# Reshaping a minibinder against an XRE-family antidote protein

The starting design was an 86-residue helical minibinder that rested its first and fourth helices against its target, a putative plasmid maintenance system antidote protein of the XRE family from the Rhizobium/Agrobacterium group. Every structure and binding effect described here was computed, not measured.

Target sequence: MCLTKICLFGTFCGMDALSTFLGETGEKLSTFAVRIGRSPSTLSRAISGRRDPSIDLARDVERGTRGRVSTIQFIEICLKAQKRGASSLQEAAE

Starting binder: SLMKLVEEFFDAALDAKSLKELKKIVYDYIKIFEDYGAPYEEHLEEMRELVEASKSEKEFKKAQNKIMKIIVKIYIKIKEEEAKNQ

The two are predicted to dock like this:
């Protein structure tokens, strides 16, 4: 088992389907984003929960992974990340 | 299974080609979920209100995007309940 301390290579902790795909293919997230016609920032912000994902982005991800990451799975990744971010930052409200 | 049902709903909504078709799909699946007795009433009502508020085909893509995200919220709840029971 790899050390959790090496999560520096992306969102390794909580191995989602996209992280699994990128790990198996050796492709960087930024390279993958460009390959599917998107900016690395757009993809990075969506999967970290800082930006609401579009369905079109999710379809591009599914196509770019040849179905390994389905449209519904990608939206799930993004929405879960939104909940995680909202929980940790809500204390700053008010 | 409930998981297959929500995945079918998502795929149907994604494949809809008009607001009219999207509304029919949403109403059909709301009824299926209600007959199943599933506890997703808030999400089902949100979808019902959204399609009823959408009046023209110009609103189709916006409604479709919103509906599909609500379906994913139901999908997440189903997965959480299954993990809790295992």
């Amino acid at each position: 088992m790899c050390l959790t301390k090496i999560c520096l290579f992306g969102t390794f902790c909580g191995m989602d389907a996209l992280s699994t795909f990128l790990g198996e293919t050796g492709e960087k997230l930024s390279t993958f984003a460009v390959r599917i016609g998107r900016s690395p920032s757009t993809l990075s912000r969506a999967i970290s929960g800082r930006r609401d994902p579009s369905i079109d982005l999710a379809r591009d991800v599914e196509r770019g992974t040849r179905g390994r990451v389905s449209t519904i799975q990608f939206i799930e990744i993004c929405l879960k990340a939104q909940k995680r971010g909202a929980s940790s930052l809500q204390e700053a409200a008010e | 299974s409930l998981m297959k049902l929500v995945e079918e709903f998502f795929d149907a909504a994604l494949d809809a080609k008009s607001l009219k078709e999207l509304k029919k799909i949403v109403y059909d699946y709301i009824k299926i979920f209600e007959d199943y007795g599933a506890p997703y009433e808030e999400h089902l009502e949100e979808m019902r209100e959204l399609v009823e508020a959408s009046k023209s085909e110009k609103e189709f893509k916006k409604a479709q995007n919103k509906i599909m995200k609500i379906i994913v919220k139901i999908y997440i709840k189903i997965k959480e309940e299954e993990a809790k029971n295992q």

On the binder's helix 1, F10 lay against target T71 and I72, and L14 against target R59. Helix 4 supplied the rest. Its N65 and M68 covered target I55, while its K69 reached a target loop, forming a salt bridge with D52 and a hydrogen bond to the backbone of P53. Farther along, the binder's V72, Y75, I76 and K79 lined the target helix running from I72 to K80.

A script chose the swaps, and each variant was compared with the parent sequence, the best design up to that point. Residues below belong to the binder unless marked as the target's.

## V72T

V72T improved predicted binding. Valine, on helix 4, had touched target I75, E76 and L79; threonine kept all three and added target I72. Nearby, F10 gained target I75 and K69 settled against target D52 and P53. Threonine is branched like valine but carries a hydroxyl, which may suit a patch mixing greasy and charged groups. This variant became the parent sequence.

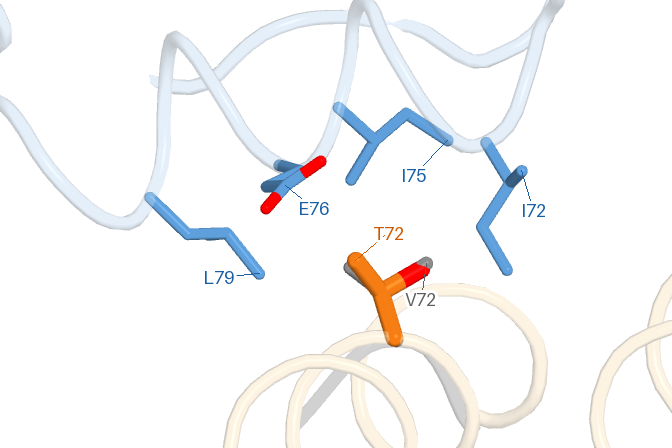
V72T beside target I72, I75, E76 and L79, with the old side chain in gray, the new one in orange and target residues in blue. Only one of the repeated predictions is pictured each time, with dashes for its possible hydrogen bonds; some don't hold up in repeat predictions, and the text doesn't count them.

## D15N, N65D and M68A

Together, D15N, N65D and M68A were predicted to stabilize the complex. Position 15 had no lasting contact before or after. D65 kept asparagine's packing on target I55 and added a hydrogen bond to its backbone, despite sitting near the like charge of target D52. A68 still touched target I55, and L14 gained both that residue and a backbone hydrogen bond with target R59.

Trimming the methionine may have let the helices sit closer, although no swap was tested alone. All three were carried forward.

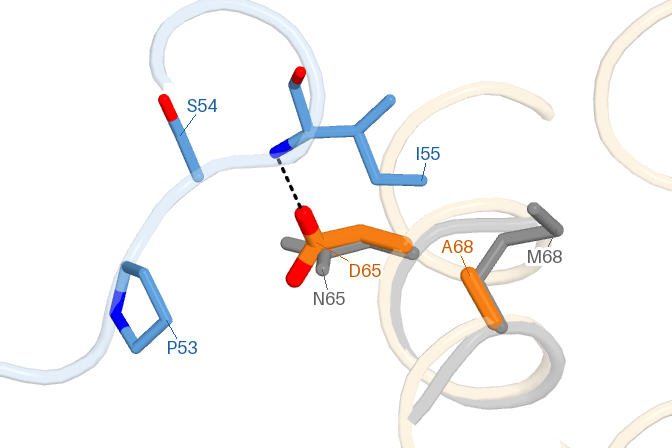
N65D and M68A near target P53, S54 and I55.

## Q64L and Y75V

The pair Q64L and Y75V underperformed badly in silico. Position 64 only grazed the target with either side chain. Tyrosine had spanned target I72 and E76, whereas the shorter valine reached only the isoleucine. K69 also lost its hydrogen bond to target P53. The missing ring is a plausible cause, but the swaps were not separated, and neither was kept.

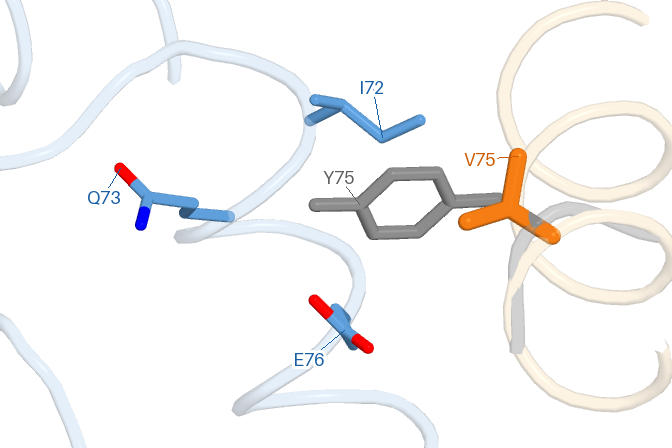
Y75V with target I72, Q73 and E76.

## L14A, D65T and K73A

Predicted binding fell with L14A, D65T and K73A. Alanine at 14 held on to target I55 but lost target T71 and the hydrogen bond with target R59. T65 lacked aspartate's bond to the target I55 backbone, and K69 let go of target P53. Position 73 remained marginal. Weaker anchoring around target I55 probably explained the drop, and the parent sequence stayed.

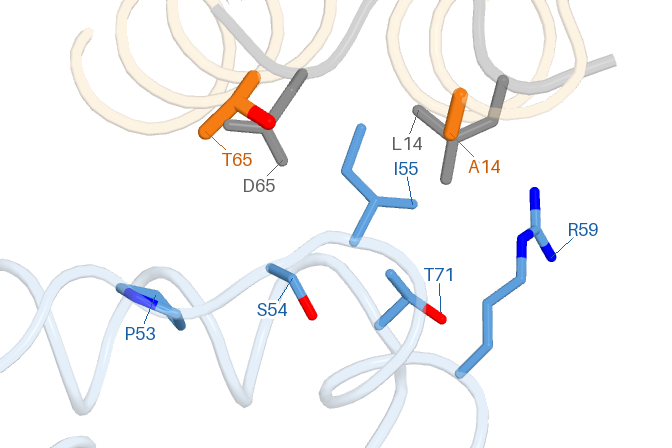
L14A and D65T among target P53, S54, I55, R59 and T71.

## F10Q, L14R and I76V

F10Q, L14R and I76V made a variant that was far inferior by the score and was discarded. It could not be placed reliably on the target, so its contacts are unknown. In the parent sequence, F10 and L14 covered a largely nonpolar patch including target I55, I72 and I75, while I76 met target E76 and K80. Polar replacements on helix 1 would likely suit that patch poorly, especially an arginine close to target R59.

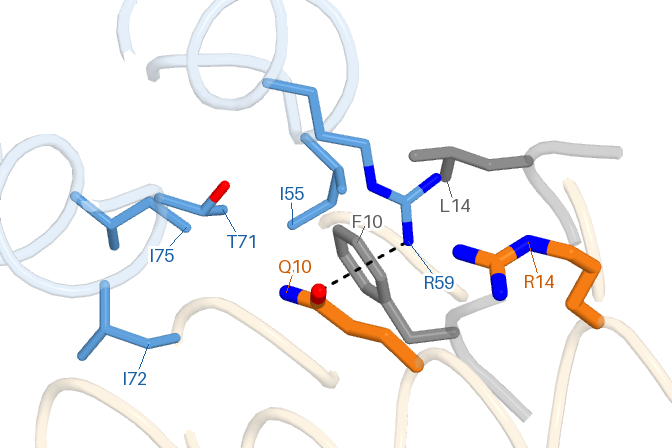
F10Q and L14R with target I55, R59, T71, I72 and I75.

## L14I and K69I

With L14I and K69I, the design outperformed the parent sequence in silico. I14 retained leucine's contacts and added packing against target R59, which also gained a hydrogen bond from N15. I69 gave up lysine's salt bridge to target D52 and its bond to target P53, lying instead against target D52 and L79. Q64 now met target I55, and D65 shifted onto target S54, away from the like charge.

The salt bridge was evidently dispensable in this combination, perhaps because exposed charge pairs gain little over contact with water. Both swaps joined the parent sequence.

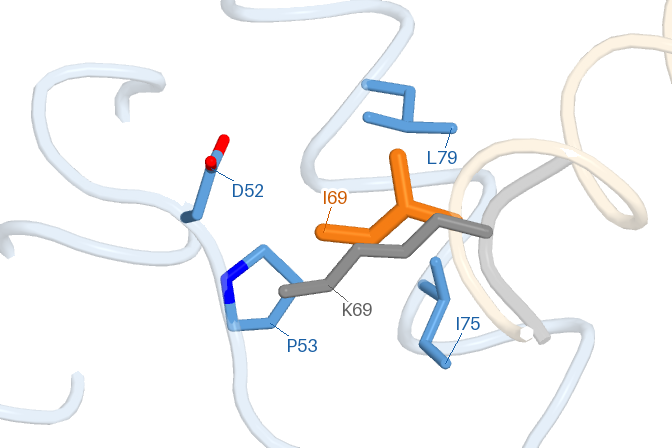
K69I beside target D52, P53, I75 and L79.

## D65L and T72K

Combining D65L with T72K was predicted to destabilize the complex severely, and no trustworthy pose emerged. Leucine cannot make aspartate's side-chain hydrogen bond to the target I55 backbone. Lysine put a long, charged chain where threonine had nestled among target I72, I75, E76 and L79. Either could have been responsible, and both were dropped.

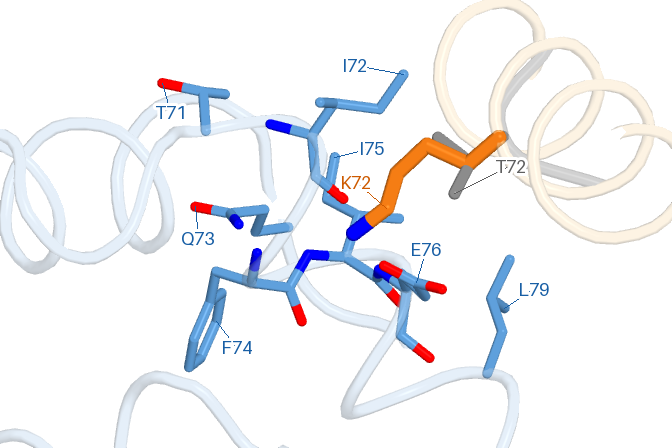
T72K, with the variant laid onto the earlier design's pose, beside target residues T71 through E76 and L79.

## F10A, I76M and K79Q

F10A, I76M and K79Q reduced predicted binding and were not retained. Of phenylalanine's partners, target T71, I72 and I75, alanine kept only I72. M76 matched isoleucine's contacts with target E76, L79 and K80, while Q79 lost the salt bridge to target E76. I14 and T72 each shed a contact too, suggesting that removing the large ring may have loosened the surrounding interface.

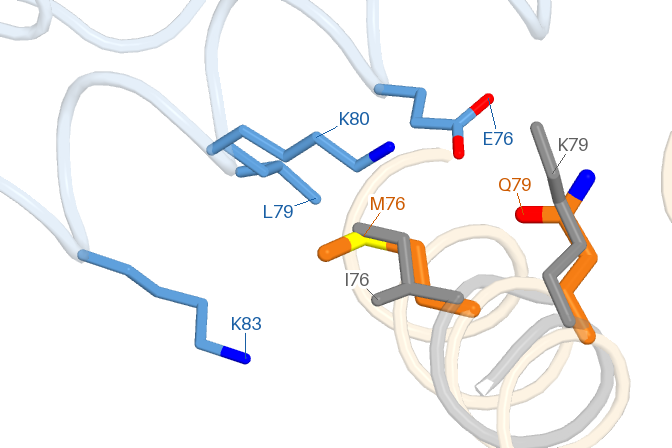
I76M and K79Q facing target E76, L79, K80 and K83.

## N15Q, K73W and Y75W

Predicted binding was essentially unchanged by N15Q, K73W and Y75W. Q15 lost the hydrogen bond to target R59, and I14 lost its packing there. W73 reached target L79 and K83, where lysine had made only glancing contact, and W75 covered target I72 and E76 as tyrosine had. Gains and losses may have cancelled, so the parent sequence stood.

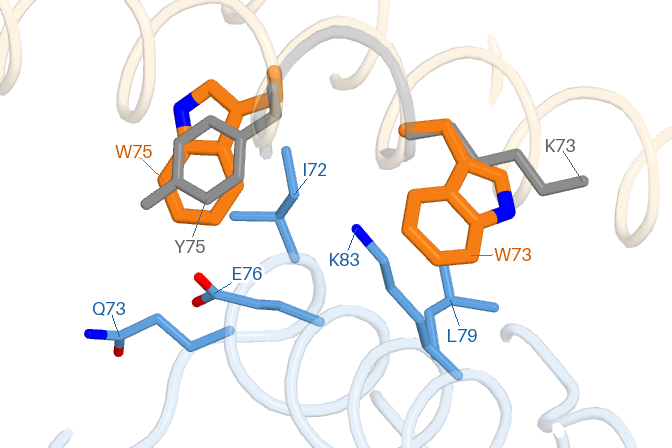
Y75W and K73W along target I72, Q73, E76, L79 and K83.

## F10W, D65N and E80A

The variant carrying F10W, D65N and E80A was inferior by the score. Tryptophan kept phenylalanine's partners and added a hydrogen bond to target T71. N65 preserved aspartate's contacts and added a bond to the target P53 backbone. A80 lost a faint touch on target K83, and I14 stopped packing against target R59. These contacts do not readily explain the decline, but extra hydrogen bonds clearly did not guarantee a better prediction. The swaps were set aside.

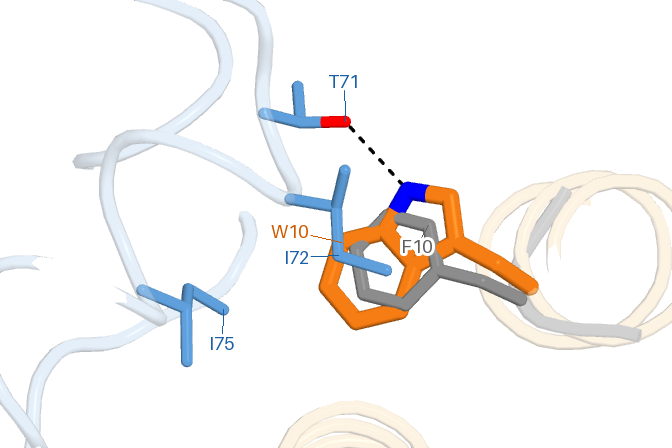
F10W against target T71, I72 and I75.

## K73S, Y75H and I76M

K73S, Y75H and I76M performed about as well in silico as the parent sequence, which was retained. Serine, like lysine, merely brushed target L79, and methionine again reproduced isoleucine's contacts. Histidine kept target I72 but lost target E76. Valine at 75 had shown that same pattern in a much poorer variant, so a flat ring may matter more than the glutamate contact itself.

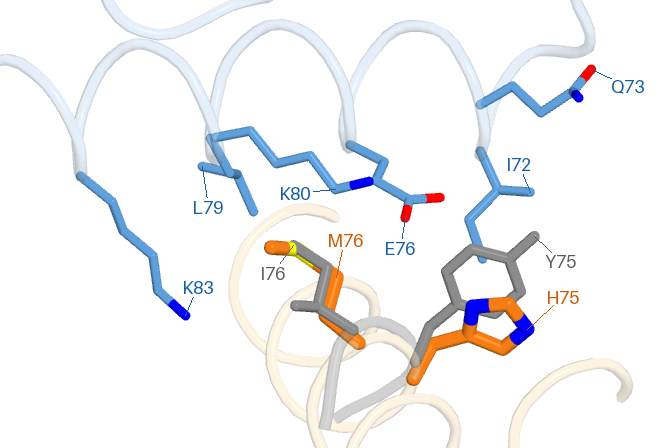
I76M and Y75H with target I72, Q73, E76, L79, K80 and K83.

## K79M

On its own, K79M made no appreciable difference to predicted binding and was not adopted. Methionine still lay against target E76, although Y75 no longer did. The swap removed both the salt bridge to that glutamate and the unfavorable proximity to target K80, effects that may have offset each other. This result and the previous one point toward F10A as the likeliest problem in the F10A, I76M and K79Q variant.

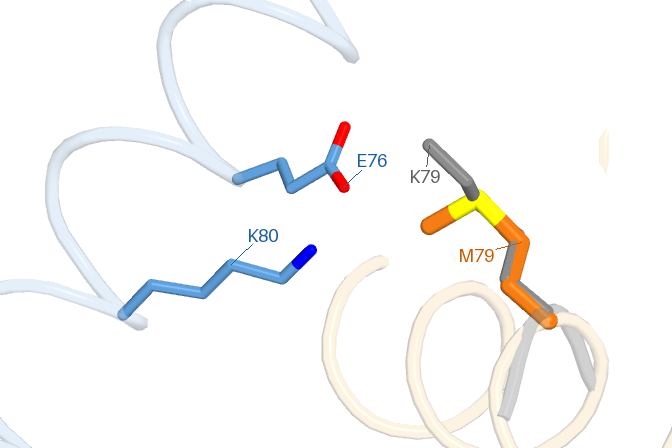
K79M near target E76 and K80.

## D65V, A68L and Y75I

Predicted binding dropped sharply with D65V, A68L and Y75I. V65 touched target I55 but could not supply aspartate's hydrogen bond. L68 met the same residue as alanine had, with more bulk, and isoleucine at 75 reached target I72 but not target E76. K61 also lost its salt bridge to target D56. Crowding near target I55 and the loss of the ring could both have contributed; nothing was carried forward.

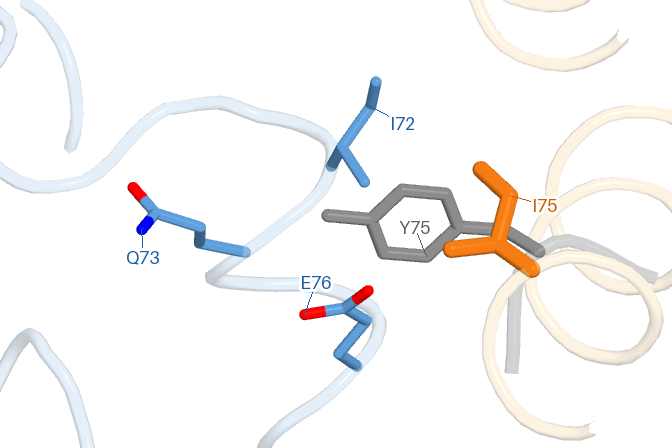
Y75I alongside target I72, Q73 and E76.

## F10R, D65K and Y75F

F10R, D65K and Y75F underperformed by a wide margin in silico, leaving no dependable model of the complex. Arginine placed a charge where phenylalanine had covered target I72 and I75, and lysine reversed the charge that had sat by the target I55 backbone. Y75F removed only a hydroxyl and seems the least likely culprit. The parent sequence was kept.

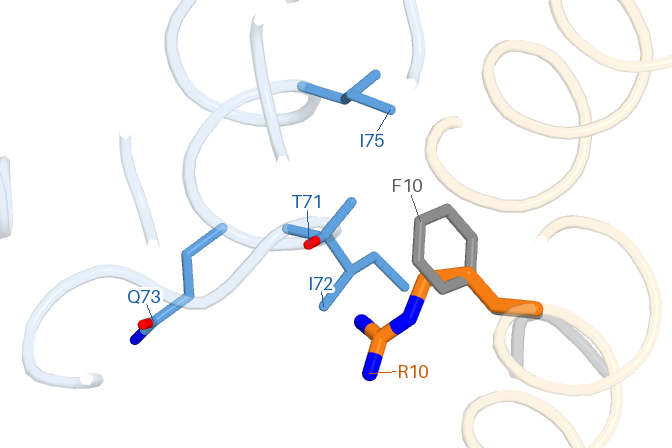
F10R, with the variant laid onto the earlier design's pose, near target T71, I72, Q73 and I75.

## F10R and I14L

F10R paired with I14L was predicted to destabilize the complex greatly and was also rejected. Again, the binder's position was uncertain. Leucine at 14 had been compatible with well-defined poses in earlier designs, so suspicion falls mainly on arginine, whose charge would be costly to bury against target I72 and I75.

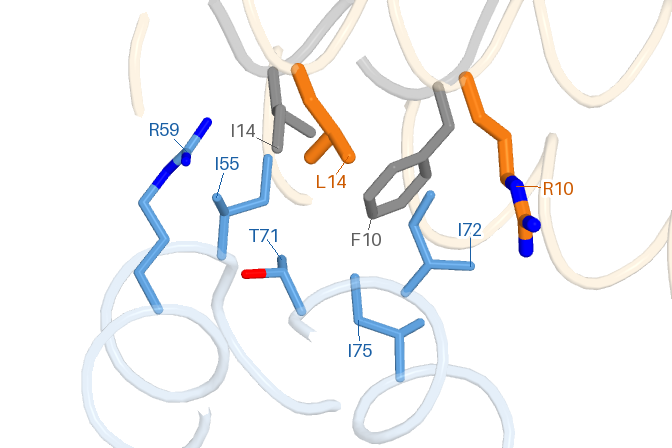
I14L and F10R with target I55, R59, T71, I72 and I75.

## A68M, T72F and E80Y

The set A68M, T72F and E80Y was far inferior by the score, with no convincing binding arrangement, and was abandoned. Methionine at 68 had been accommodated in the starting design, and E80 only skimmed target K83. The likeliest obstacle was therefore phenylalanine at 72, which may be too large for the space threonine occupied between target I72 and L79.

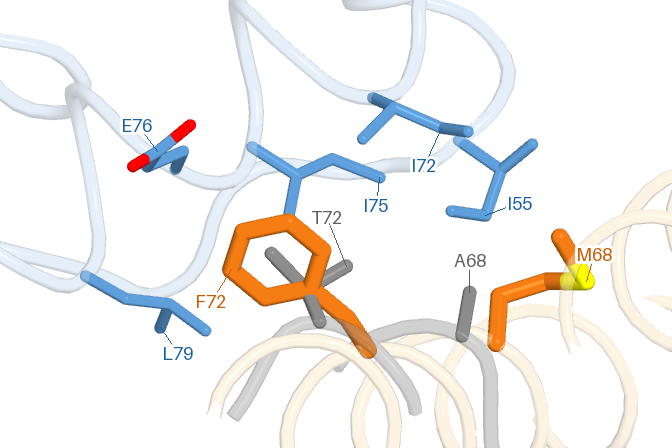
T72F and A68M with target I55, I72, I75, E76 and L79.

## I14L, I76Y and E80I

I14L, I76Y and E80I greatly reduced predicted binding. Leucine kept the backbone hydrogen bond with target R59 but lost the packing there, and N15 lost its bond to that arginine. Y76 reached only target K80, giving up target E76 and L79, while I80 made no stable contact. Both helices seem to have lost some grip, and the parent sequence remained.

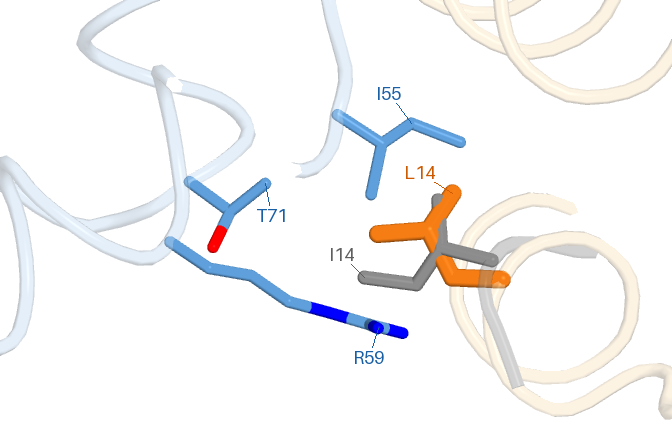
I14L beside target I55, R59 and T71.

## The resulting design

The best design overall carried L14I, D15N, N65D, M68A, K69I and V72T. It was far superior to the start by the score, and its interface was predicted with confidence.

Final binder: SLMKLVEEFFDAAINAKSLKELKKIVYDYIKIFEDYGAPYEEHLEEMRELVEASKSEKEFKKAQDKIAIIITKIYIKIKEEEAKNQ

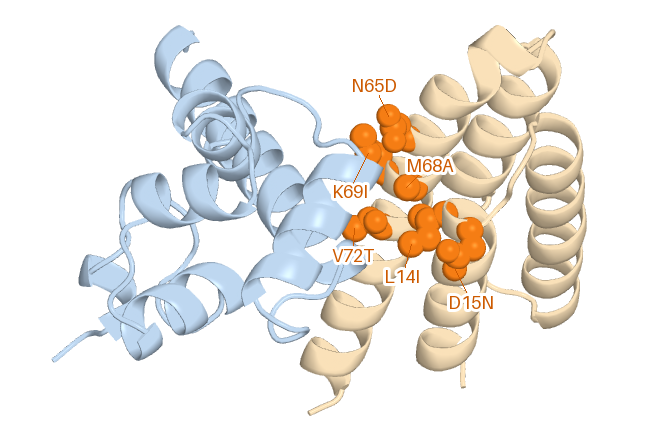
The whole final complex, with the target in pale blue, the binder in pale orange and side chains that differ from the start as orange spheres.

## What this target wants

Most swaps were tested in groups, so these preferences are inferences. On helix 1, the predictions favor phenylalanine at 10 over target T71, I72 and I75, and isoleucine at 14 between target I55, R59 and T71. Asparagine at 15 adds a hydrogen bond to target R59.

On helix 4, they favor aspartate at 65 by the target I55 backbone, a small alanine at 68, and isoleucine at 69 reaching target L79. Threonine at 72 has the most direct support, having improved predicted binding on its own. Position 75 appears to want a ring, with tyrosine, tryptophan and histidine all tolerated, and position 76 an aliphatic chain such as isoleucine or methionine. Positions 73 and 79 look permissive.

The predictions argue against polar or tiny side chains at 10 and 14, bulk at 68 or 72, replacing the aspartate at 65, branched aliphatics at 75 and tyrosine at 76. Overall, they reward close, largely nonpolar packing more consistently than added hydrogen bonds or salt bridges.